The surface this nanobody covers on Wag31, a cell wall synthesis protein from Arthrobacter, is mostly helical, with loops at its edge. It offers a hydrophobic patch next to a cluster of aspartates. None of the binders described here has been made or assayed, so all structures and binding effects are predictions.

The target sequence, which may be a single domain of the protein: MRSSDISEVKFQPTRFREGYNVLEVDAFLDVAENALREWEAGRAGQLLSDDVIKQSFSATRFRDGYDQDQVDDFLNKVMFALRGYEKNTTKY

The starting nanobody: QVQLVESGGGLVQAEGSLRLSCLVSGDVSDVLAQGWYRQAPGKQREFVARILGSGSISYADSVRGRFTISKDNSKKTLYLQMGSLQPEDTAVYYCRLLAFGSYWGQGTQVTVSS

Co-folded model of the target and the binder:
Amino acid sequence: MRSSDISEVKFQPTRFREGYNVLEVDAFLDVAENALREWEAGRAGQLLSDDVIKQSFSATRFRDGYDQDQVDDFLNKVMFALRGYEKNTTKY
Amino acid sequence: QVQLVESGGGLVQAEGSLRLSCLVSGDVSDVLAQGWYRQAPGKQREFVARILGSGSISYADSVRGRFTISKDNSKKTLYLQMGSLQPEDTAVYYCRLLAFGSYWGQGTQVTVSS
Repeated sequence: MRSSDISEVKFQPTRFREGYNVLEVDAFLDVAENALREWEAGRAGQLLSDDVIKQSFSATRFRDGYDQDQVDDFLNKVMFALRGYEKNTTKY
Repeated sequence: QVQLVESGGGLVQAEGSLRLSCLVSGDVSDVLAQGWYRQAPGKQREFVARILGSGSISYADSVRGRFTISKDNSKKTLYLQMGSLQPEDTAVYYCRLLAFGSYWGQGTQVTVSS
């Protein structure tokens, strides 16, 4: 997965079931995209795979939200990509 | 290798209870999410319950108040306590694990007779 995949991702909206808050997901994805872009350019990104695991989003009901399974599936891919960069980086 | 094995399914009368278990085997690091899904005959698989690595829990509206998801990390087991079961809860129940990969169990049949 690459930083451009984050800018292109689309999630199904939720209307009559629980979803993730759109603004919170979008804000987190902006952070993740920037971190991946930095790693791709050979610089250390500011987001780690553990940060993805600890992230939570407010639930929405009967208003604009993102499909939770689609977001979780996508964040799993983001987590995997970040982990790959972390393993290849020497820590000091 | 990560494997998920569900157990605890069976035949139960309406208003009955069952507890499903999902044993996670293999080396698993950093779990993003664990959950239960179900598929009734002729229907698409649907979400039932989820617990995130953060500890946040979600339920499908159709099971809220009747089902409880929990986990025991020391036993590497995810649970689904199902109460007030109705015939429409009849399905194959699958556990799912998101941890650098997406893993599914083989499913356990739950049949609720009227």

Residues are numbered sequentially along each chain, not by an antibody scheme. At the start, binder L32 in CDR1 lies on the hydrophobic patch, binder R50 in CDR2 and R96 in CDR3 pair with the aspartates, and CDR3 runs past target N76. Every mutation is in the binder, and each variant is compared with the parent sequence, meaning the best design so far.

With R50Y and L98Y, the binder may well bind less avidly, according to the prediction. Binder R50 forms salt bridges with target D69 and D72 and a hydrogen bond to Q68, while L98 in CDR3 rests against target D72 and N76. The variant cannot be placed reliably on the target. Losing the positive charge is a plausible cause, but the mutations are not separated.

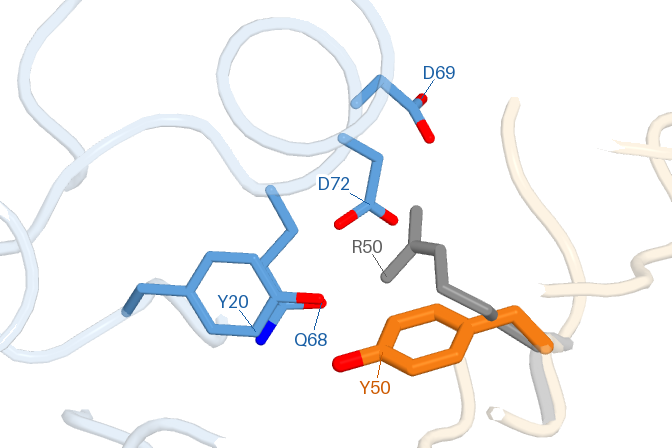
R50Y is overlaid on the parent's pose near target Q68, D69 and D72, with the old side chain gray, the new one orange and target residues blue. Throughout, dashed lines are the polar contacts of just the one model drawn; the text counts only contacts that most of the models share.

I'd call L32F neutral for predicted binding. The leucine touches target V52, L75, N76 and M79; the phenylalanine keeps V52 and L75 but trades the others for I53 and D72. Binder F100 also loses its backbone hydrogen bond to target N76. Gains and losses seem to cancel, and the parent sequence stays.

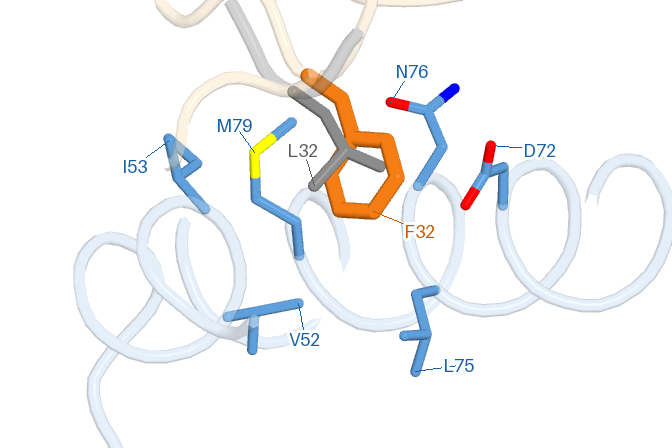
L32F is shown among target V52, I53, D72, L75, N76 and M79.

As for G53R, predicted binding suffers badly. This CDR2 glycine only grazes target I53, and with arginine no dependable binding mode emerges. The loop may lack room for a long side chain, or may need glycine's backbone freedom.

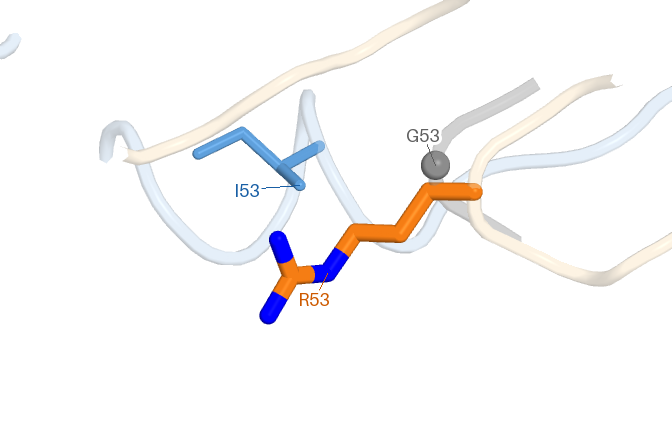
G53R is shown beside target I53.

Modelled binding after L52F is worse than that of the parent sequence. Binder L52, in CDR2, makes only faint contact with target Y20 and D72. The variant's placement is uncertain, but a rigid, nonpolar ring may be a poor partner for this polar spot.

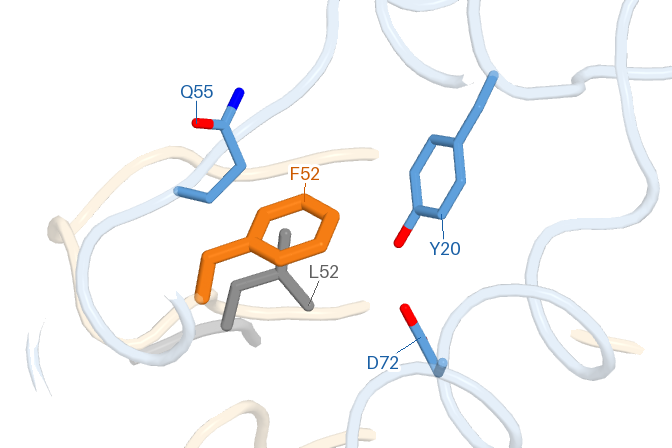
L52F is shown near target Y20, Q55 and D72.

For S56G with S102Y, the prediction is a probable large impairment. Binder S56 in CDR2 brushes the target's own S56, and binder S102 in CDR3 brushes target N76. Such light contacts do not explain the loss, and the variant gives no trustworthy complex to inspect.

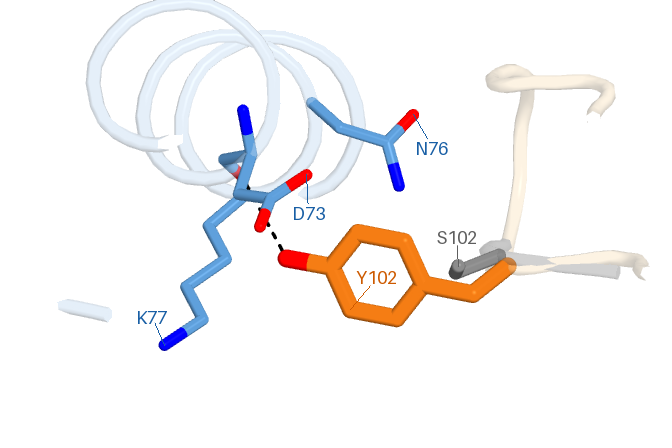
S102Y is shown near target D73, N76 and K77.

Benchmarked against the parent sequence, the variant with L32F and S58N ranks higher for predicted binding. Binder F32 lies against target V52, I53, D72, L75 and N76. In CDR2, N58 skims target E18 and Q68, as the serine does, and now Y20 too. Binder F100 gives up its backbone hydrogen bond to target N76 and its packing against M79 and R83. Because L32F alone is neutral, S58N appears to make the difference, by itself or in concert with the ring, though its slight contacts do not show how. Both mutations are carried forward.

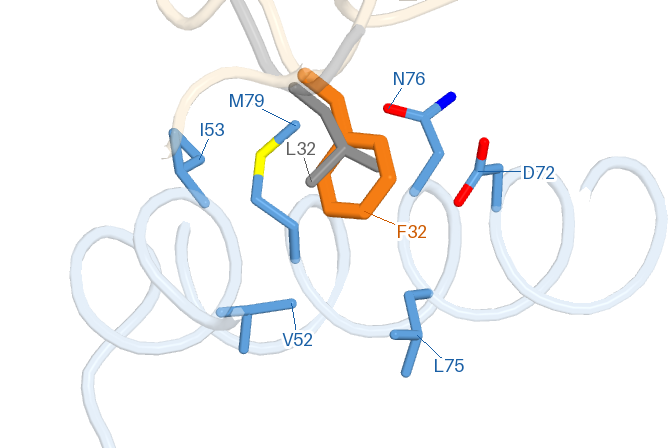
L32F is shown with target V52, I53, D72, L75, N76 and M79.

With F100L, the binder is expected to hold the target about as before. Either side chain at this CDR3 position leans on target F80, suggesting that the aromatic ring offers nothing special. The parent sequence is unchanged.

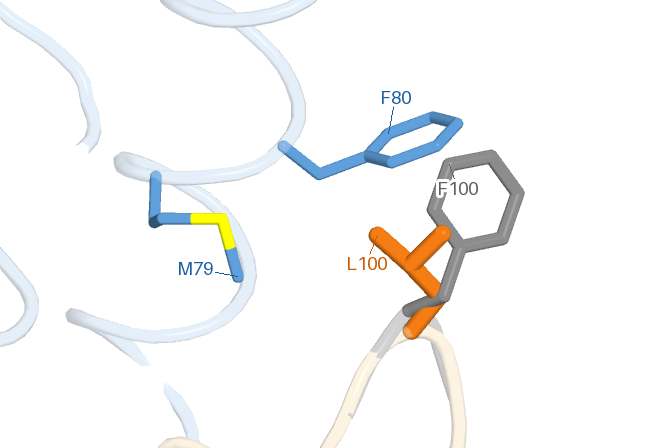
F100L is shown next to target M79 and F80.

I'd call R50K with N58D a heavy loser for predicted binding. Lysine keeps the charge of binder R50 but lacks the broad guanidinium group suited to engaging target Q68, D69 and D72 together. Aspartate at binder position 58 brings a negative charge near target E18. Either change could be why the variant finds no convincing pose.

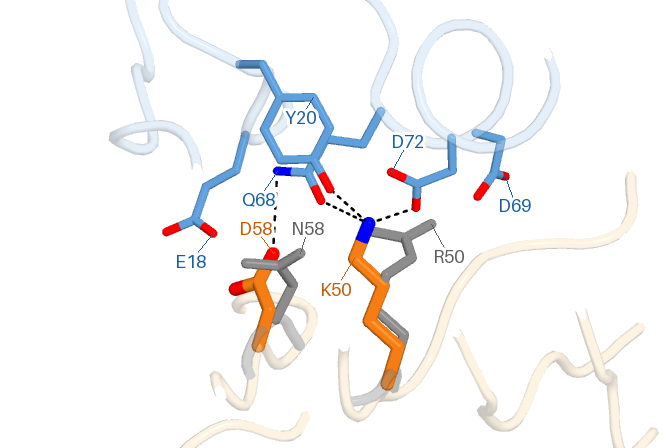
R50K and N58D are shown with target E18, Y20, Q68, D69 and D72.

In the case of S54W with L98I, computed binding suffers severely. In the parent sequence, S54 of CDR2 sits against target K54 and shares a main-chain hydrogen bond with target I53, while binder L98 contacts target D72 and N76. The variant has no reliable placement. Tryptophan may crowd the close backbone approach, or isoleucine's earlier branch may fit poorly.

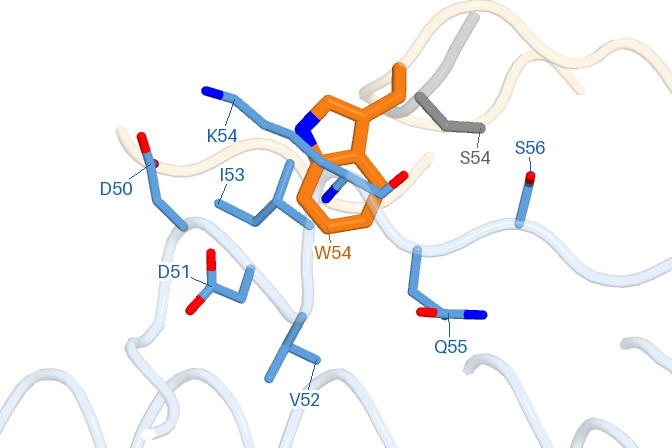
S54W is overlaid on the parent's pose beside target residues D50 through S56.

Predicted binding after D30Q and G101Y is far worse than that of the parent sequence. Binder D30, in CDR1, lies near the like-charged target D50, but in this parent it also touches target M79 and forms a salt bridge with R83. Glutamine would remove the attraction along with the repulsion. Tyrosine adds bulk where G101 of CDR3 just reaches target N76. With the complex uncertain, neither mutation can be singled out.

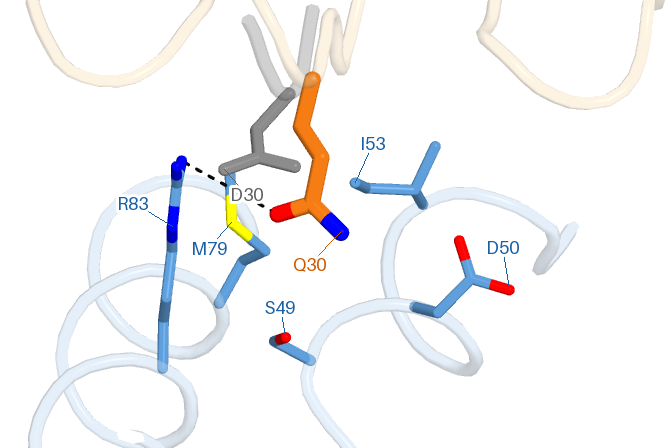
D30Q is shown near target D50, I53, M79 and R83.

F32H comes out of the modelling as a probable major impairment. Histidine keeps a ring, but a smaller and more polar one, where the phenylalanine meets target V52, I53 and L75. No clear binding mode remains, which suggests that ring shape cannot substitute for hydrophobic surface.

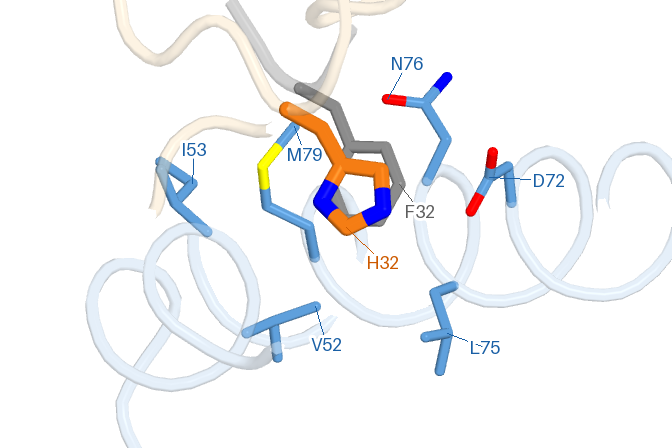
F32H is shown among target V52, I53, D72, L75, N76 and M79.

Set against the parent sequence, the variant with F32I and G53A ranks far lower for computed binding. Isoleucine is hydrophobic but may cover less of the patch around target V52 and L75. Alanine adds a methyl group near target I53, at a position where arginine also fares badly. The variant cannot be positioned with confidence, and either mutation may be responsible.

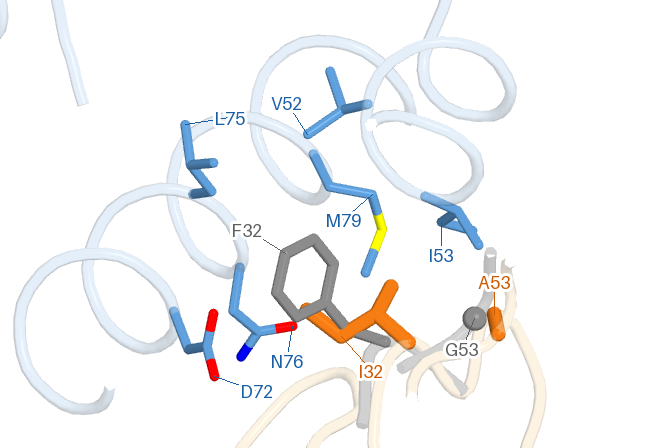
F32I and G53A are overlaid on the parent's pose near target V52, I53, L75 and M79.

With L98H, the binder may well bind much less avidly, the model suggests. The leucine's contacts with target D72 and N76 give way to an ill-defined complex. This variant isolates binder position 98, and together with the losing tyrosine and isoleucine combinations it hints that leucine's shape and nonpolar character both matter.

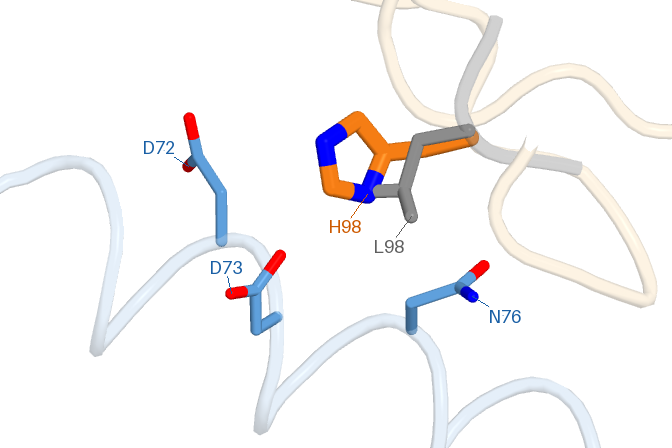
L98H is shown beside target D72, D73 and N76.

I'd call L52R a winner for predicted binding. Where leucine hardly reaches target Y20 and D72, arginine lies along D72 in a salt bridge and hydrogen-bonds to target Y20 and the backbone of Q55. Elsewhere, binder N58 gains a hydrogen bond to target E18, and binder D30 is no longer close to target D50. A long, positive hydrogen-bond donor seems to supply what neither leucine nor phenylalanine can in this acidic corner. L52R joins the parent sequence.

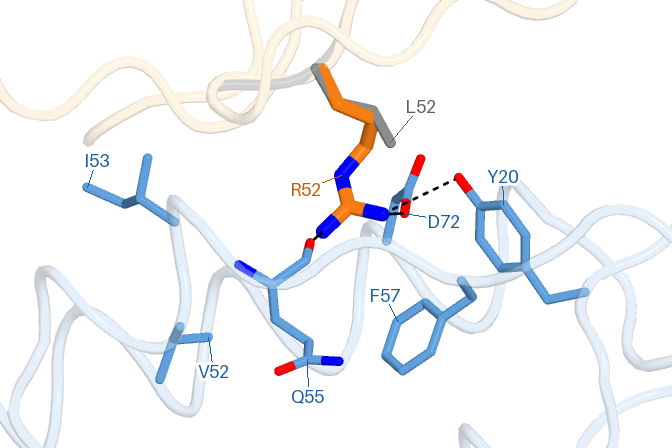
L52R is shown with target Y20, Q55, F57 and D72.

When it comes to F32G, modelled binding suffers greatly. The phenylalanine spans target V52, I53, D72, L75, N76 and M79, whereas glycine keeps no lasting contact. Binder R50 picks up packing against target Q68, apparently little compensation for an uncovered hydrophobic patch.

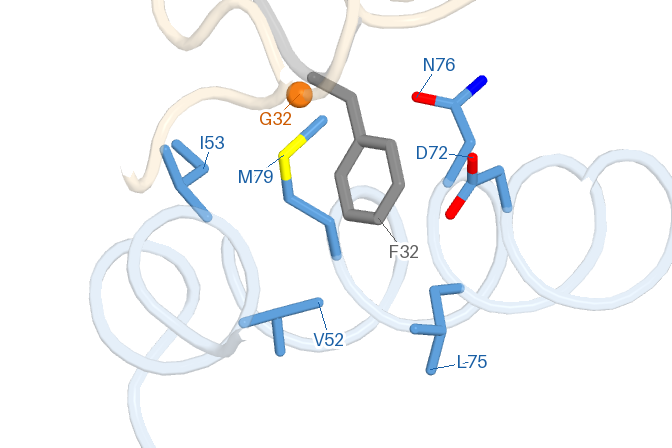
F32G is shown against target V52, I53, D72, L75, N76 and M79.

Predicted binding after F100G is far better than that of the parent sequence. The side-chain contact with target F80 disappears, but the backbones of binder G100 and G101 now hydrogen-bond to target N76, replacing a bond from the backbone of binder A99. Glycine's flexibility probably lets CDR3 settle against the helix. That would also fit the neutral result for leucine, which only swaps one bulky group for another. F100G is carried forward.

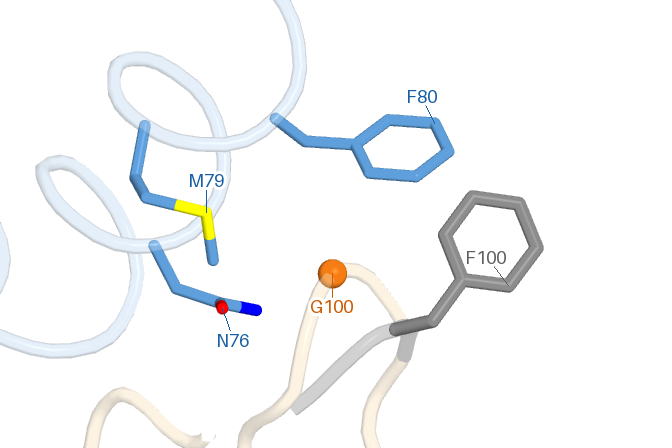
F100G is shown near target N76, M79 and F80.

For R50I with S56N, the computed verdict is a probable impairment. Isoleucine loses the arginine's salt bridges to target D69 and D72 and its hold on Q68, leaving only a glancing contact with D72. Binder N56 loses the serine's faint touch on target S56. Nearby, binder R52 exchanges its hydrogen bond to the target Q55 backbone for bonds to Y20 and Q68, and binder N58 also bonds to target Q68. The missing salt bridges are the likelier cause, although S56N may contribute, and neither mutation is kept.

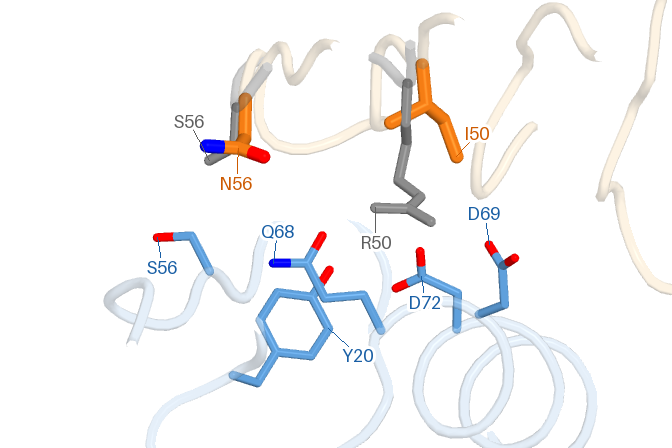
R50I and S56N are shown with target Y20, S56, Q68, D69 and D72.

The best design overall carries L32F, L52R, S58N and F100G, and is predicted to bind far better than the starting nanobody: QVQLVESGGGLVQAEGSLRLSCLVSGDVSDVFAQGWYRQAPGKQREFVARIRGSGSINYADSVRGRFTISKDNSKKTLYLQMGSLQPEDTAVYYCRLLAGGSYWGQGTQVTVSS

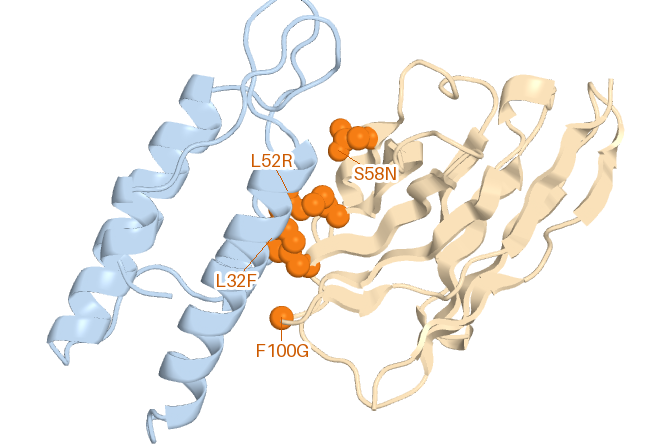
The whole final complex shows the target in pale blue and the binder in pale orange, with L32F, L52R, S58N and F100G as orange spheres.

For this target, the predictions favor a large nonpolar side chain at binder position 32, here phenylalanine, over target V52, I53, L75 and M79. They favor arginines facing the aspartates: binder R50 for target D69 and D72, binder R52 for target D72, and binder R96 for target D73, though R96 is never varied. In CDR3 they favor leucine at 98 and glycines at 100 and 101, whose backbones reach target N76. Around the rim, binder N58 offers a neutral hydrogen-bonding partner to target E18, binder D30 pairs with target R83, and the small binder residues G53 and S54 lie close to target I53.

The predictions argue against a polar or absent side chain at binder position 32, phenylalanine at 52, arginine at 53 and histidine at 98. Replacing binder R50, even with lysine, or adding bulky rings at binder positions 54, 101 or 102 also looks unfavorable, although that evidence comes only from paired mutations.